The binder covers a mixed surface on chorismate mutase from an unclassified Streptomyces: a largely nonpolar patch on its helices, an adjoining loop, and a border of charged side chains.

Target sequence: MARATDSLAESLHAHIAELDADIIELVRRRSELGAELVTCRRAAGRPAVELARENDVLQRYGAALGRPGTALAMILTELGRRRPPARGPEPAPARRPQTTAAATDADRPRTG

Starting design, a 67-residue minibinder: SEEEDKRAFKEAKRELARLAKKFPASEFDSVEYLMILKVLRVEDDVDYAEDGKFAKKLVAKVEKKLA

Structure prediction before any mutation:
């Protein structure tokens, strides 16, 4: 019985880690869209800061997740502002290969 | 005018700073408190007319609740 509980906990940890990877990717995408929005606004001659809209974001997260949600929204809106503006140099920004499911087995080496 | 809007925004910032210093964070709604912090951190690149209206409404809402 204790071994079954430990196996369940290990499974839950693995599922949480998968969700964390997805959350990180969504946050990165959200930050990229925030940077694009700043670019669009500046091209239209408008300021980048939109306090009323940020208030709406905090309200949405707070309604869904409570006080920890408003704190999360504070961080998310700050991350969007701290991303550099559209990169001045033109590196290869469109070098995004299709995400392939990493179905490769544990044979993959763990080299750093 | 744009200069008048900028002055009004800065005045709202001063009032929010005063309120945040006078009352502990627990006295504020959590969204209100974090938005006060966001207003206080803004130095420039803000629409003083639109976000000035937001900031003034925030001052009024907080003062009514805490006064």
């Amino acid at each position: 019985m204790a071994r079954a509980t430990d196996s369940l906990a290990e499974s839950l940890h693995a599922h949480i880690a998968e969700l964390d990877a997805d959350i990180i990717e969504l946050v990165r995408r959200r930050s990229e869209l925030g940077a694009e929005l700043v670019t669009c606004r500046r091209a239209a001659g408008r300021p980048a800061v939109e306090l009323a809209r940020e208030n709406d974001v905090l309200q949405r997260y707070g309604a869904a997740l409570g006080r920890p949600g408003t704190a999360l929204a504070m961080i998310l809106t700050e991350l969007g502002r701290r991303r550099p503006p559209a990169r001045g140099p033109e590196p290869a920004p469109a070098r995004r290969p299709q995400t392939t499911a990493a179905a490769t087995d544990a044979d993959r080496p763990r080299t750093g | 005018s744009e200069e008048e809007d900028k002055r009004a925004f800065k005045e709202a910032k001063r009032e929010l700073a005063r309120l945040a210093k006078k009352f502990p964070a627990s006295e504020f709604d959590s969204v209100e408190y974090l938005m006060i912090l966001k207003v206080l951190r803004v130095e420039d690149d803000v629409d003083y007319a639109e976000d000035g209206k937001f900031a003034k409404k925030l001052v009024a809402k907080v003062e009514k609740k805490l006064a």

Every verdict on binding here comes from a predicted interface score, and the structures too are computed, not measured.

At the start, V31, L34 and M35 in the binder's second helix gather around target L58, while the binder's K38 pairs with target E54. The binder's next loop runs along target residues 47 to 49, and its third helix meets target L51. Substitutions are always in the binder, and target residues are marked as such.

What does L34->F do in the second helix?

It scores about level with the start, which is kept. The leucine touches target L58, T70 and M74, whereas the phenylalanine trades target L58 for A71. One nonpolar contact seems to make up for another.

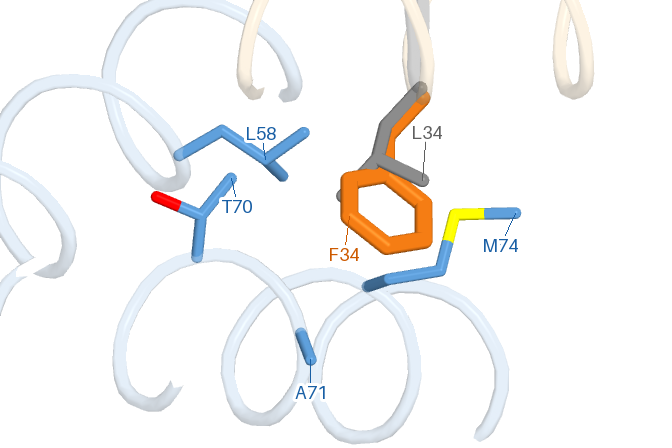
L34->F is shown with the old side chain in gray, the new one in orange, and target L58, T70, A71 and M74 in blue. Dashes in these pictures mark polar contacts in a single prediction; the description keeps to bonds found in a majority of the models.

What if L34->F comes with F54->Y and A60->K in the third helix?

Again the score hardly moves, and the start stays. Y54 keeps the ring's contacts with target L51, A52 and N55 and adds a hydrogen bond to the last, but the binder's F9 and V42 leave target L51. Position 60 has no steady contact either way.

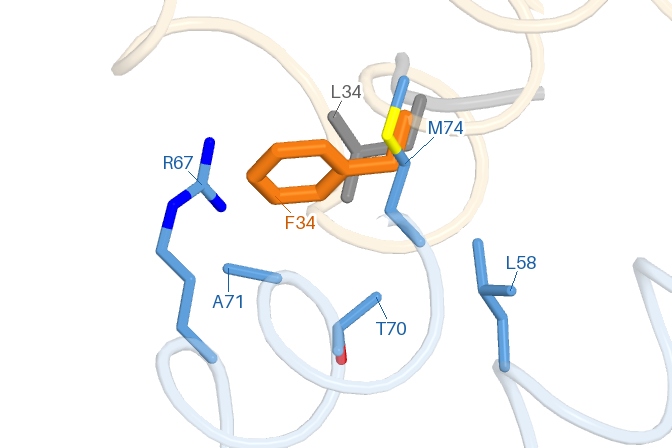
L34->F is shown near target L58, R67, T70, A71 and M74.

How do V31->Q, K38->V and V46->I fare together?

This design is inferior to the start by the score, and the model cannot place it reliably. Valine cannot reproduce the salt bridge from K38 to target E54, and glutamine brings a polar group to a position beside target L58. Either could hurt, as could the change at V46, which lies against target V49.

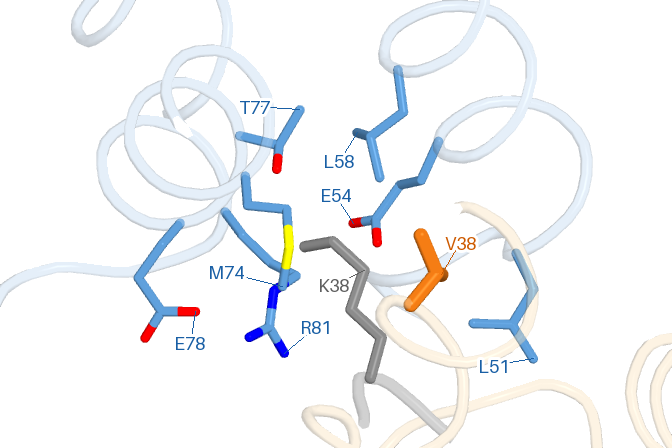
K38->V is shown with nearby target residues, including E54, M74, T77 and R81.

And V31->L alone?

It scores below the start. V31 fits among target L58, Q59 and T70, and with leucine the binder has no dependable placement. The larger side chain may fit poorly in this particular setting, but there are no new contacts to confirm that.

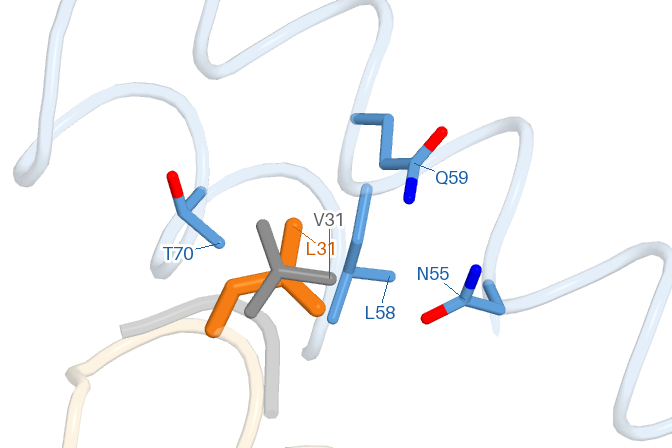
V31->L is shown beside target N55, L58, Q59 and T70.

What comes of D45->H in the loop after the second helix?

By the model, it is less likely to bind than the start. D45 forms a salt bridge with target R42 and hydrogen bonds to the backbone of target A48 and V49. Histidine lacks the negative charge, a plausible cause, though this design's position on the target is uncertain.

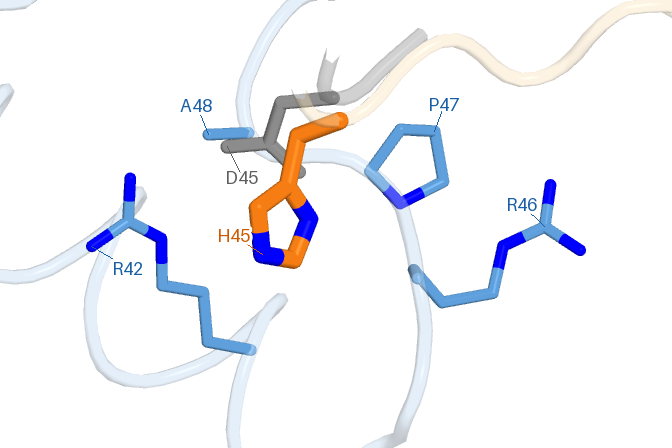
D45->H is shown by target R42, R46, P47 and A48.

Where do M35->F, K38->Y and D45->S leave the design?

They put it far below the start, with no trustworthy arrangement. Two salt-bridging side chains go at once, and a rigid ring replaces the flexible methionine that lies against target L51, N55 and L58. Their separate costs cannot be told apart.

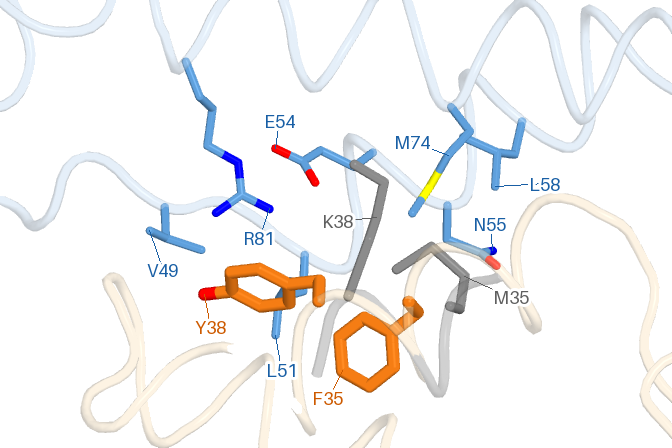
K38->Y and M35->F are laid onto the earlier design's pose, near target L51, E54, N55, L58 and M74.

What is the effect of L37->K in the second helix?

It is far superior by the score and becomes the best design so far. L37 has no steady target contact, and K37 only grazes target M74. The larger change is in the preceding loop, where S30 gives way to three partners for target R67: S26 through a backbone hydrogen bond, E27 through a salt bridge and D29 through close contact. The lysine probably acts indirectly, by favoring this loop arrangement.

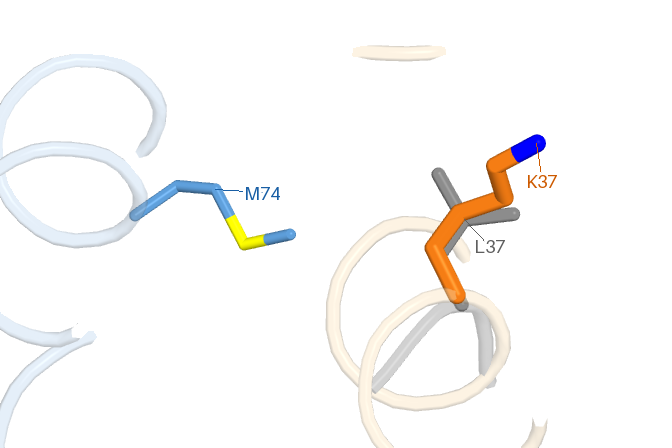
L37->K is shown next to target M74.

With K37 carried forward, what about E27->L, L34->E and V39->M?

The result scores far below the best design so far and has no reliable placement. Leucine cannot pair with target R67 as E27 does, and glutamate puts a charge where L34 meets target L58 and M74. Both look costly, though enlarging V39 beside target L51 may also contribute.

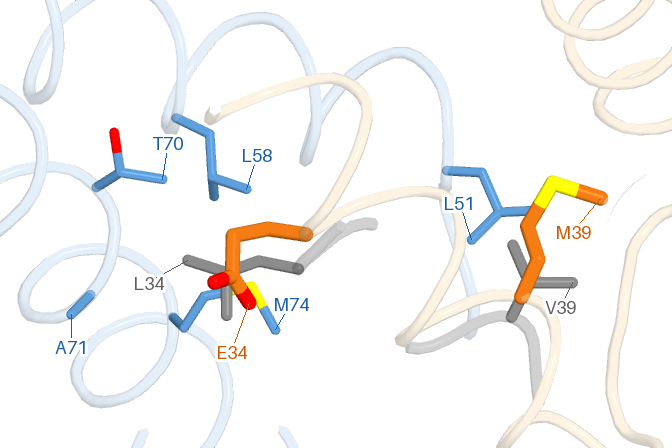
L34->E and V39->M are shown with target L51, L58, T70, A71 and M74.

How does L34->F behave alongside K37?

This time the model finds the design far less likely to bind, and it is dropped. The ring again exchanges target L58 for A71, but now S26, E27 and D29 all lose target R67. The start has none of those contacts to lose, which may be why the same substitution is neutral there.

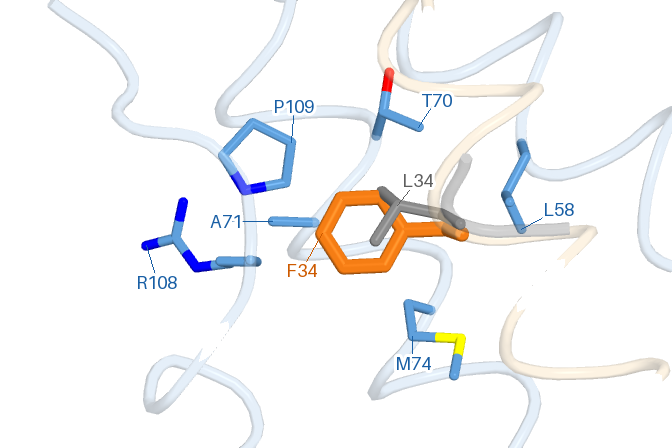
L34->F is shown near target L58, T70, A71 and M74, with the old binder laid onto the new pose.

What follows from the loop substitutions V42->L and V46->I?

By the score, the pair is far inferior to the best design so far. L42 sits more fully against target V49 and L51, but I46 gives up target V49 and only brushes target P47. The distant contacts of S26, E27 and D29 with target R67 also vanish, suggesting that the added bulk shifts the binder.

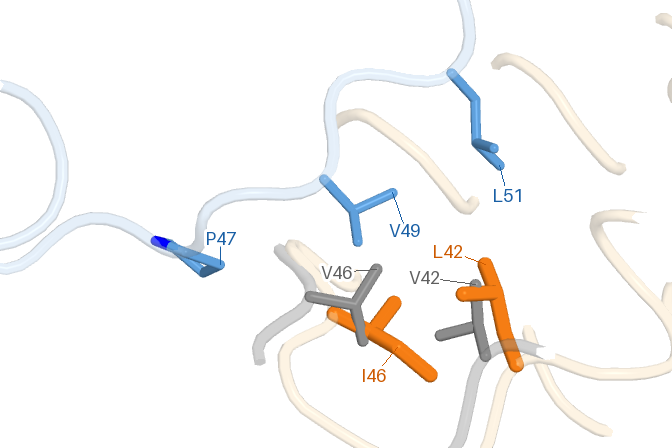
V42->L and V46->I are shown along target P47, V49 and L51.

What happens with M35->Q in the second helix?

The design falls far below the best design so far. Methionine spans target L51, E54, N55 and L58, while glutamine keeps only target N55, hydrogen bonding to its backbone. V31 and L34 also lose target L58, and V39 loses target L51. A polar amide apparently cannot hold this nonpolar cluster together.

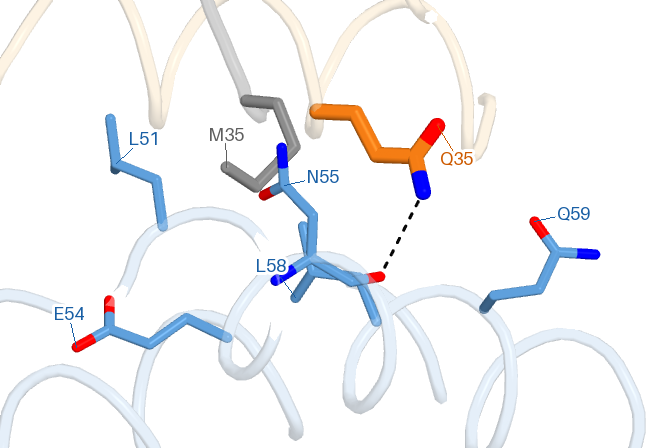
M35->Q is shown among target L51, E54, N55, L58 and Q59.

How do V31->L, L34->F and F54->Y work in combination?

They score above the best design so far, and all three are carried forward. L31 keeps target L58 and Q59 but leaves target T70. F34 now reaches target A71 without giving up target L58, Y54 adds its hydrogen bond to target N55, and the loop keeps target R67. Since V31->L and L34->F each lower the score alone in an earlier design, these neighbors may fit as a pair, though the share of Y54 is not isolated.

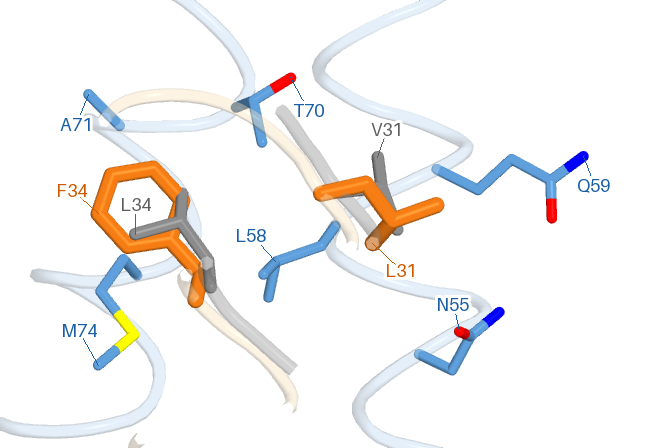
L34->F and V31->L are shown with target N55, L58, Q59, T70, A71 and M74.

From there, what do E27->D and F34->L bring?

Binding becomes far less likely, by the model, and neither is kept. D27 still forms a salt bridge with target R67, and L34 touches the same target residues as the ring. Both side chains are smaller, but the contacts do not explain the drop.

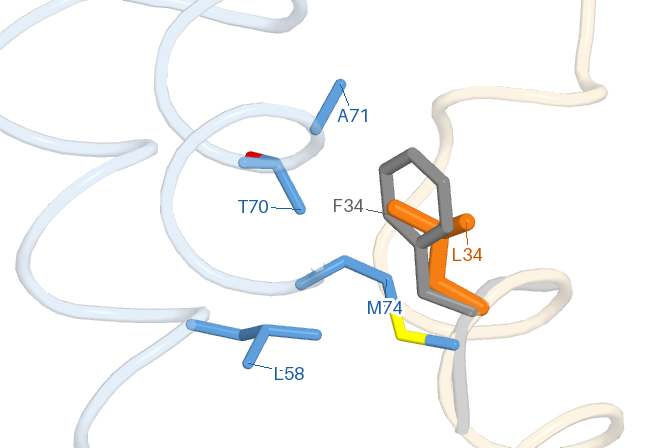
F34->L is shown by target L58, T70, A71 and M74, with the old binder laid onto the new pose.

What about F23->L with K38->R?

This design is superior by the score and takes over as the best design so far. R38 retains the salt bridge to target E54 and the contact with target M74, loses the lysine's links to target T77 and E78, and lies against target R81 despite their like charge. Arginine's flat end can stack on another arginine, which may help. Loop position 23 has no steady target contact before or after, but an indirect effect remains possible.

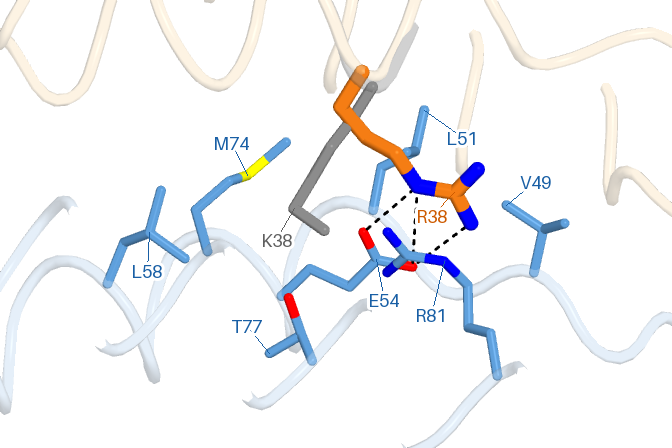
K38->R is shown with surrounding target residues, including E54, M74, T77 and R81.

How does the design respond to F34->L, V42->Q and D44->G?

It scores far below the best design so far. L34 lacks the ring's contact with target A71, and G44 loses a slight touch on target V49. New hydrogen bonds, including one from Q42 to target R81, do not compensate. Poorer nonpolar packing or a loop loosened by glycine could be responsible.

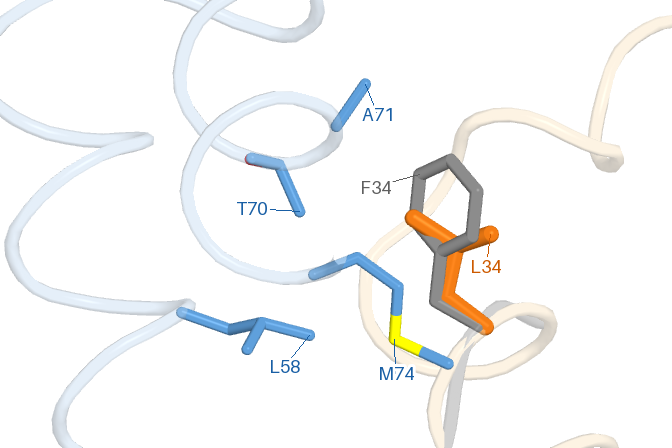
F34->L is shown facing target L58, T70, A71 and M74.

What do D29->A, F34->W and D47->E do?

They make the design far inferior by the score, with no dependable placement. Alanine removes the salt bridge that D29 now makes with target R67, and tryptophan may be too large for the space by target T70, A71 and M74. D47 only skims target P47, so its replacement seems a less likely cause.

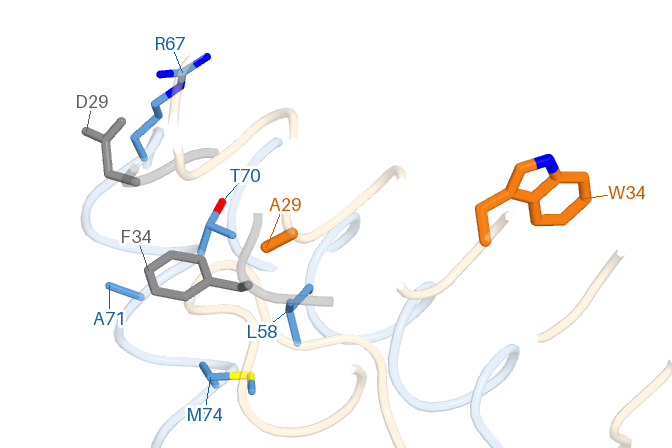
F34->W and D29->A are laid onto the earlier design's pose, near target L58, R67, T70, A71 and M74.

And what of D44->W, D45->S and D51->S?

The model rates this design far less likely to bind than the best design so far and cannot settle where it sits. Three acidic side chains disappear, including the partner of target R42 at position 45 and the one at 51 that hydrogen bonds to the backbone of target L51. Losing these anchors probably matters, although the bulky tryptophan may too.

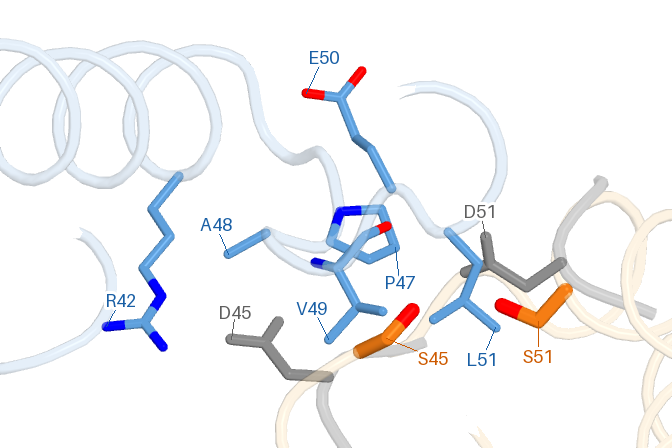
D45->S and D51->S are laid onto the earlier design's pose, near target R42, P47, A48, V49 and L51.

The best design overall carries F23->L, V31->L, L34->F, L37->K, K38->R and F54->Y. It scores far above the start, and its interface is predicted with confidence.

Final sequence: SEEEDKRAFKEAKRELARLAKKLPASEFDSLEYFMIKRVLRVEDDVDYAEDGKYAKKLVAKVEKKLA

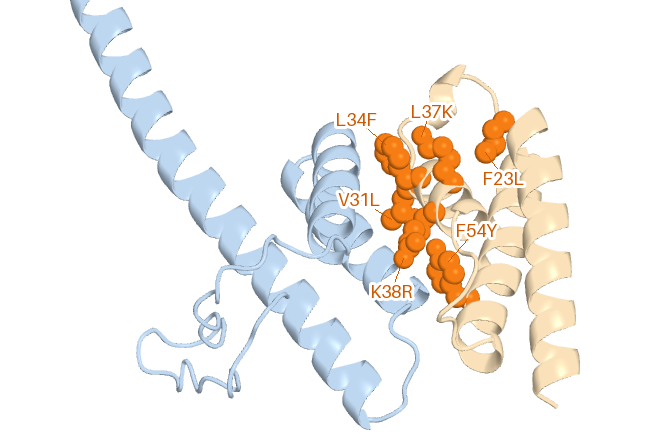
The final complex is shown with the target in pale blue, the binder in pale orange, and the side chains that differ from the start as orange spheres.

What, then, does this target want from a binder?

The predictions favor a nonpolar face at binder positions 31, 34 and 35, covering target L51, L58 and M74. Methionine suits 35, while leucine at 31 and phenylalanine at 34 bring a gain only when introduced together, along with a tyrosine at 54 that reaches target N55.

Around that center, they favor complementary charges: E27 and D29 for target R67, arginine or lysine at 38 for target E54, and D45 for target R42. Lysine at 37 gives the clearest predicted gain from a single substitution, apparently by helping the nearby loop engage target R67.

The predictions argue against polar side chains in the nonpolar center, removal of the charged anchors, and added bulk at 42 and 46 together. A new hydrogen bond is not expected to improve binding when it comes at the cost of the central packing.